A binder at this site had to cover exposed aliphatic and aromatic side chains while accommodating the charged groups among them, which are costly to bury without a partner. The target was a DUF4232 domain-containing protein from Actinomycetes.

Target sequence: MSSTEVPEAAPGEVTFTLAWENTDDGLRGMLEAVNVSDHPVRLTGKPGVTPVGTDGIKLDTTTIVSLEALIPGYVVLEPGERATSPVYWSAWSGPNAGDTVIVEWNGCEAEAAVTGPRQPVSREGATNLSTSWFAKAD

Starting antibody Fv: VH: QVQLVQSGAEVKKPGASVKVSCKASGYDFWEAISHWVRQAPGQGLEWMGYILSRLNYIKYNEKFKGKATMTSDTSASTAYMELSSLRSDDTAVYYCARTLFFGIGMEYWGQGTTVTVSS VL: DIVMTQSPSTLSASVGDRVTITCKASQSTDFGVAWYQQKPGKAPKLLISDNSKLASGVPSRFSGSGSGTEFTLTISSLQPDDFATYFCQQQDEYGTTFGQGTKLEIK

Binder residues are marked HC (heavy chain) or LC (light chain), unmarked residues belong to the target, and numbering is sequential along each chain. All structures were computed, and each outcome came from comparing modelled interfaces rather than from measurement.

Versus the starting design, HC Y57W + LC F31I was predicted to bind worse. HC Y57 in CDR-H2 had rested against target I71, and LC F31 in CDR-L1 had covered V65, S66 and L70. The mutant could not be placed reliably, and neither substitution could be blamed separately. The starting sequence remained the working design.

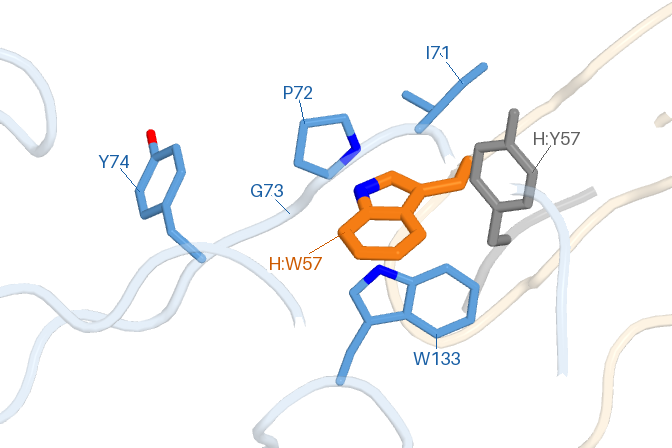
HC Y57W near target I71, P72 and W133, with the old side chain gray, the new one orange and target residues blue. Throughout, dashed lines are the polar contacts of just the one model drawn; only those that persist from model to model count as bonds in the text.

Incorporating HC R54Q reduced predicted affinity. This CDR-H2 arginine had formed a salt bridge with target E68, touched P86, and hydrogen-bonded to S132 and the W133 backbone. No dependable complex emerged, but a shorter, neutral glutamine probably could not serve the same set of partners.

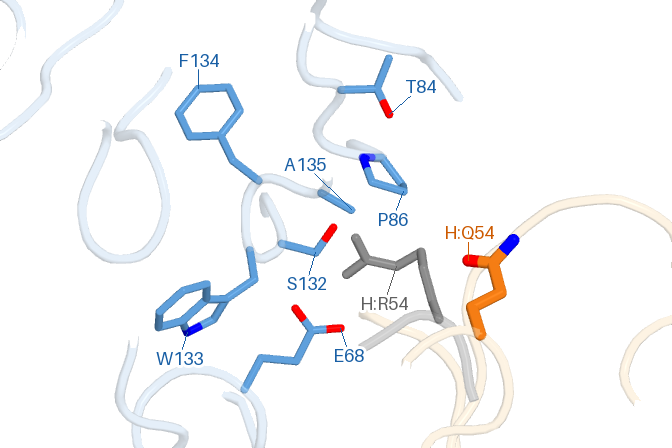
HC R54Q laid onto the earlier design's pose, beside target E68, P86, S132 and W133.

For HC R54H + HC F101W, the computed verdict was an impaired binder. The mutant replaced the same arginine and enlarged a CDR-H3 ring that had lain against target Y88, T131 and S132. Its binding geometry was uncertain. Losing the arginine might have sufficed, so the tryptophan's own effect remained unknown.

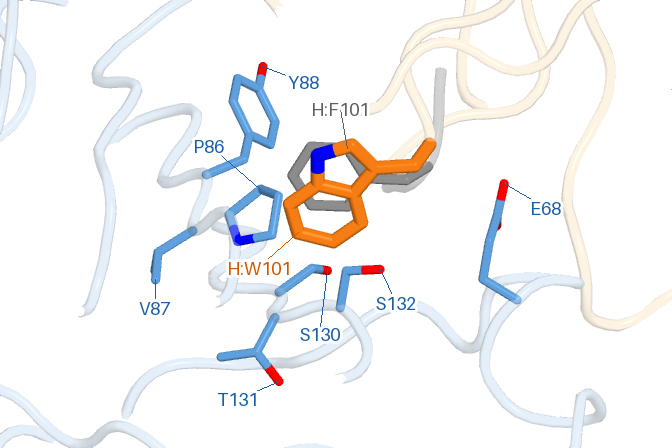
HC F101W among target P86, Y88, T131 and S132.

Against the working design, HC F102Y was predicted to bind better. The CDR-H3 residue kept its contact with target Y88 and its backbone hydrogen bond to N128, and now also reached R28. A ring with a polar tip plausibly suited this spot between an aromatic and a charged side chain. The mutant became the working design.

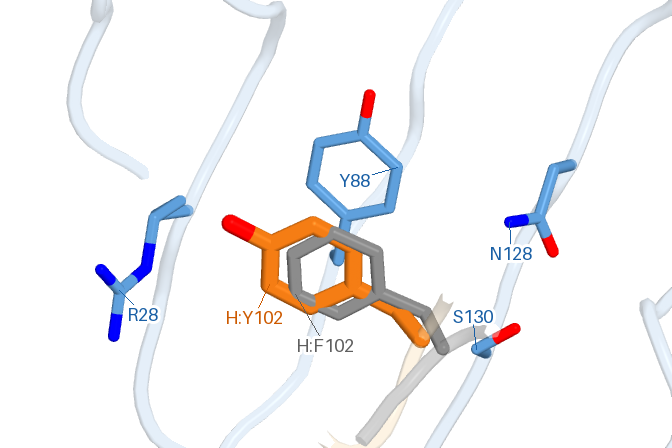
HC F102Y with target R28, Y88 and N128.

Introducing HC E31D sharply lowered modelled affinity. The CDR-H1 glutamate had made a salt bridge with target R28 and leaned on P86. Aspartate kept the charge but was one methylene shorter, suggesting that reach mattered, although there was no trustworthy structure to confirm it.

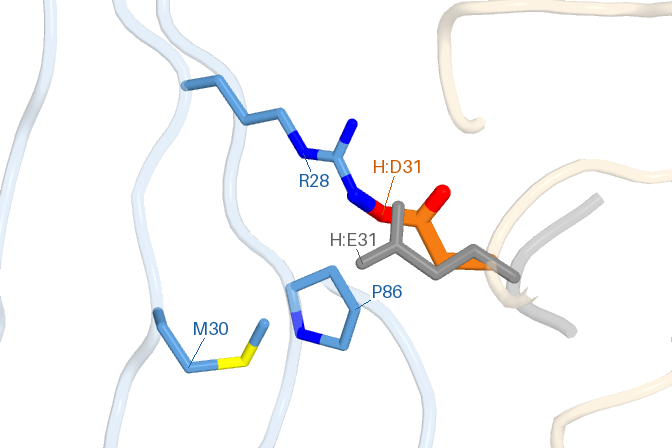
HC E31D near target R28, M30 and P86.

The prediction for LC E93K was a severely impaired binder. The CDR-L3 glutamate had touched target L70 without forming a salt bridge to the target, and the mutant's placement was unresolved. Positive charge may have been unwelcome here, but that contact did not explain so large a loss.

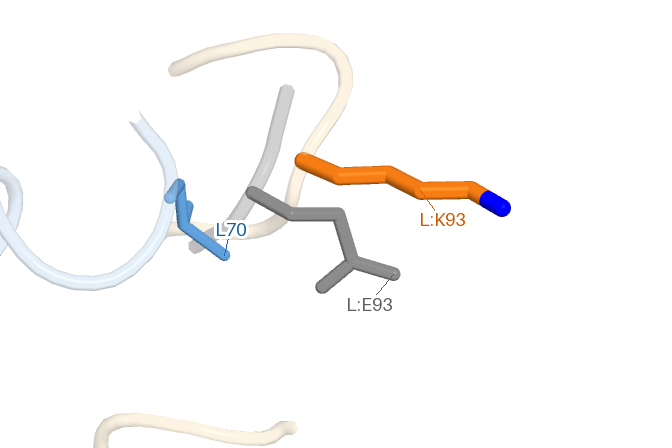
LC E93K beside target L70.

Compared with the working design, LC D92E was expected to bind worse. The CDR-L3 aspartate had only grazed target L70, and glutamate found no consistent partner. Elsewhere, HC W30 gained contact with M30, while HC F101 lost a backbone hydrogen bond to S66. The cost may therefore have been indirect.

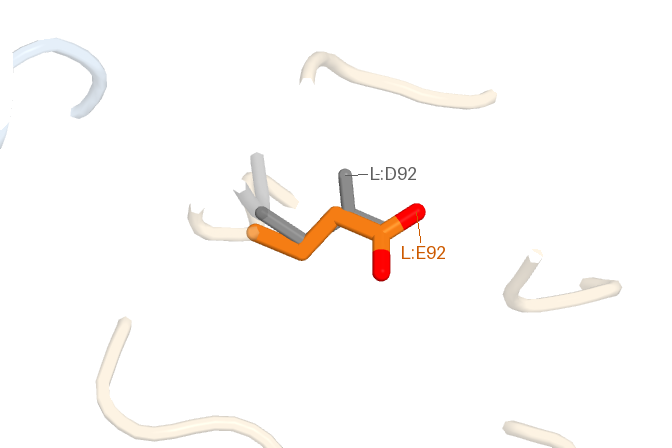
LC D92E with the old binder laid onto the new pose and no target residue close enough to draw.

Incorporating HC L55K + HC Y102P greatly reduced predicted affinity. HC L55 in CDR-H2 had covered target I71 and W133, while HC Y102 had engaged R28, Y88 and N128. The complex could not be modelled with confidence. Either a charge against a hydrophobic patch or a proline that removed the aromatic ring and constrained the backbone could have been responsible.

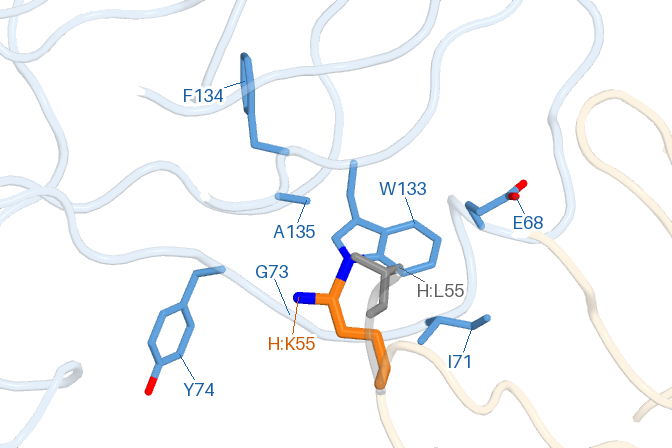
HC L55K near target E68, I71 and W133.

For LC G95R, the computed verdict was a much weaker binder. This CDR-L3 glycine had no persistent target contact, and the mutant gave no reliable pose, so contacts offered no explanation. The loop may have needed glycine's small size or backbone freedom.

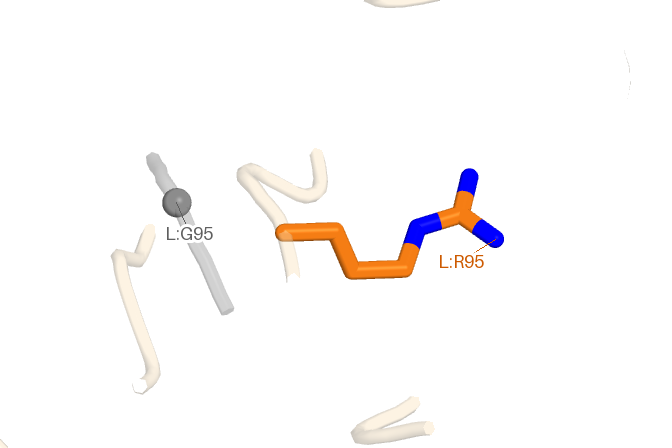
LC G95R, with no target residue near enough to be shown.

Versus the working design, HC L52W was predicted to bind far worse. The CDR-H2 leucine had sat against target E68. Where the tryptophan would lie was unclear, but its fused rings may have been too bulky for these surroundings.

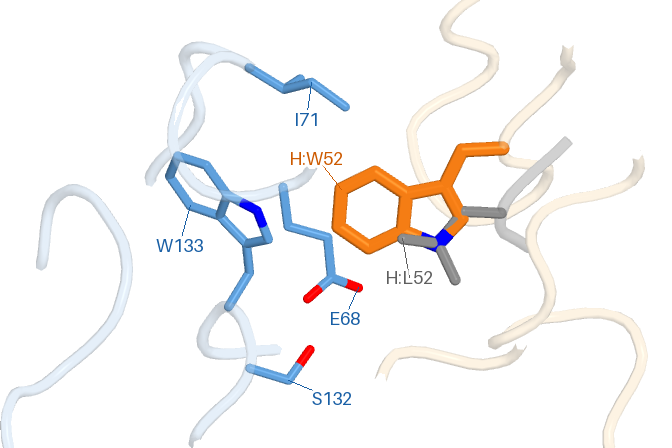
HC L52W with target E68, I71, S132 and W133.

Introducing HC L55Y cut modelled affinity steeply. The leucine's contacts with target I71 and W133 gave way to an ill-defined complex. Tyrosine, like the earlier lysine, was longer and more polar, suggesting that this patch preferred a compact hydrophobic partner.

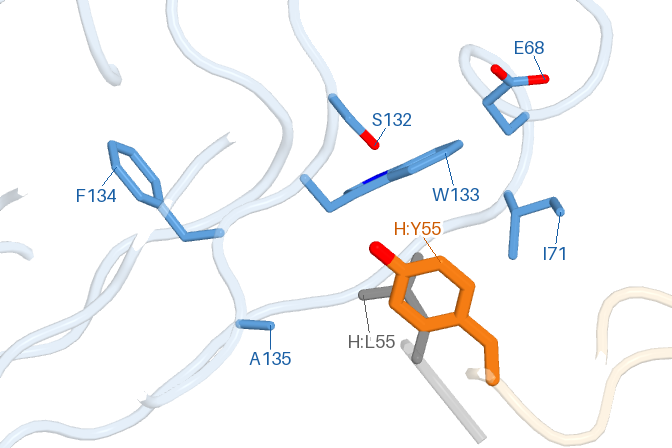
HC L55Y beside target E68, I71 and W133.

The prediction for HC I33F + HC L52Y was an improved binder. In CDR-H1, HC I33 had touched target L67, whereas phenylalanine met I71 and W133. HC Y52 exchanged the leucine's E68 contact for those same two residues and a hydrogen bond to S132. Meanwhile, HC R54 lost its E68 salt bridge but gained hydrogen bonds to the T84 side chain and backbone, and LC F31 left L70. The added aromatic packing apparently outweighed these losses, with tyrosine perhaps fitting where the broader tryptophan had not. Neither substitution could be credited alone, and both joined HC F102Y in the working design.

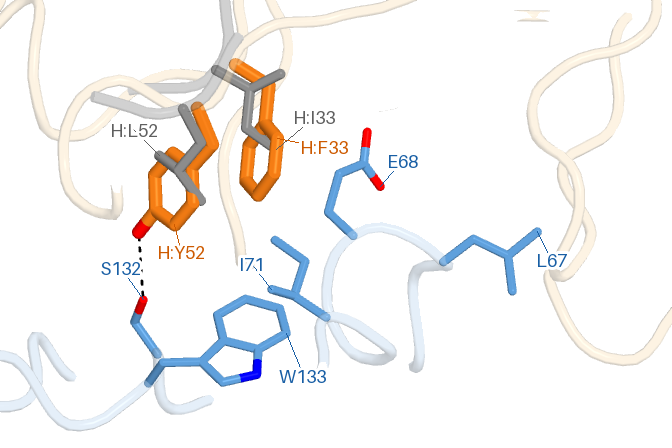
HC I33F + HC L52Y among target L67, E68, I71, S132 and W133.

Against this working design, HC Y102M was expected to bind worse. Tyrosine's contact with target Y88 and backbone hydrogen bond to N128 disappeared, and methionine merely brushed A126. The binder shifted: HC E31 gained a hydrogen bond to Y88, HC Y52 switched its hydrogen bond from S132 to E68, HC F33 left W133, and HC F101 left P86. An aromatic ring at HC position 102 seemed to help anchor the pose.

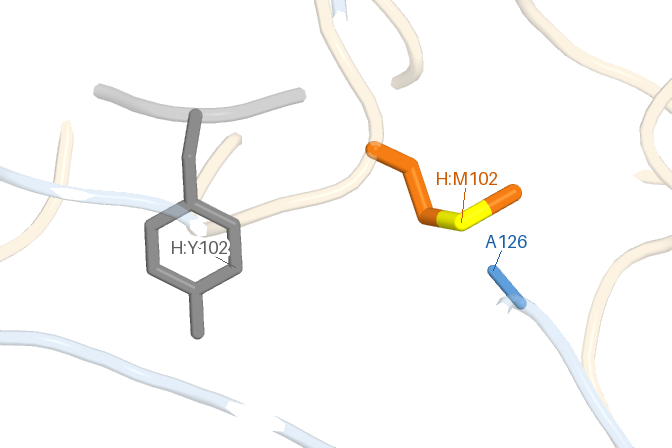
HC Y102M near target A126, with the old binder laid onto the new pose.

Incorporating LC E93I left predicted affinity about the same. Isoleucine touched target L70 just as glutamate had. The negative charge thus appeared dispensable, and the earlier loss with lysine more likely reflected what lysine introduced. The working design kept its glutamate.

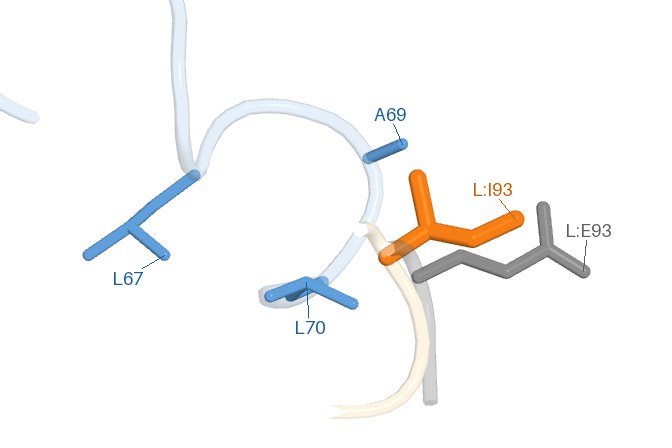
LC E93I with target L67, A69 and L70.

For LC F31L, the computed verdict was an improved binder. Phenylalanine had by then contacted only target V65 and S66, while leucine kept both and added L67 and L70, probably fitting this largely aliphatic stretch more closely. HC R54 recovered its E68 salt bridge and lost its hydrogen bond to the T84 side chain. HC Y52 gained packing and a hydrogen bond with E68, although both it and HC F33 left W133. The substitution was kept.

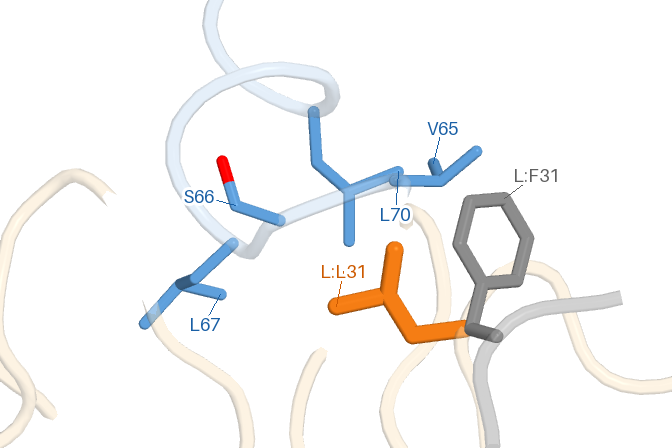
LC F31L against target V65, S66, L67 and L70.

The best design overall carried HC I33F + HC L52Y + HC F102Y + LC F31L. It was predicted to bind far better than the start, with moderate confidence in the modelled interface.

Final sequence: VH: QVQLVQSGAEVKKPGASVKVSCKASGYDFWEAFSHWVRQAPGQGLEWMGYIYSRLNYIKYNEKFKGKATMTSDTSASTAYMELSSLRSDDTAVYYCARTLFYGIGMEYWGQGTTVTVSS VL: DIVMTQSPSTLSASVGDRVTITCKASQSTDLGVAWYQQKPGKAPKLLISDNSKLASGVPSRFSGSGSGTEFTLTISSLQPDDFATYFCQQQDEYGTTFGQGTKLEIK

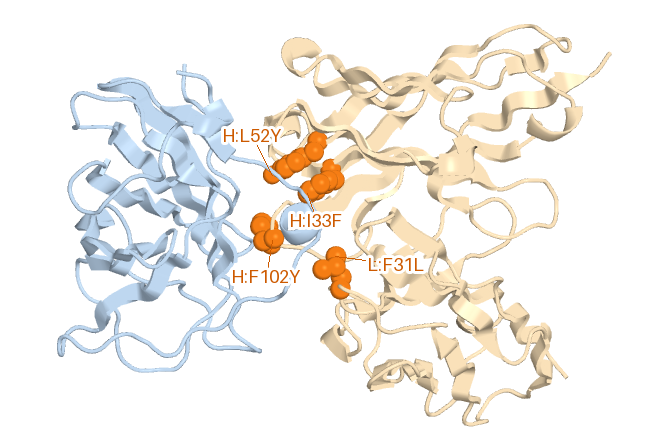
The whole final complex, with the target pale blue, the binder pale orange and side chains that differ from the start as orange spheres.

The predictions favored hydrophobic coverage of the target stretch from I64 to I71: leucine at LC 31, leucine retained at HC 55 against I71 and W133, and HC F33 and HC Y52 as a pair around L67, E68 and I71. HC Y50, HC Y57 and HC I104 added packing, and HC G103 hydrogen-bonded to L67 backbone to backbone. Around target Y88, the preferred partners were the aromatic rings of HC F101 and HC Y102, with tyrosine ahead of phenylalanine and methionine at the latter position. The target's charges were best met by long, oppositely charged side chains, HC E31 for R28 and HC R54 for E68.

The predictions argued against shortening either of those charged residues, removing the aromatic ring at HC 102, or introducing HC L52W or HC L55Y. CDR-L3 tolerated LC E93I, but despite its sparse contacts it fared worse with LC D92E and far worse with a basic residue at LC 93 or LC 95.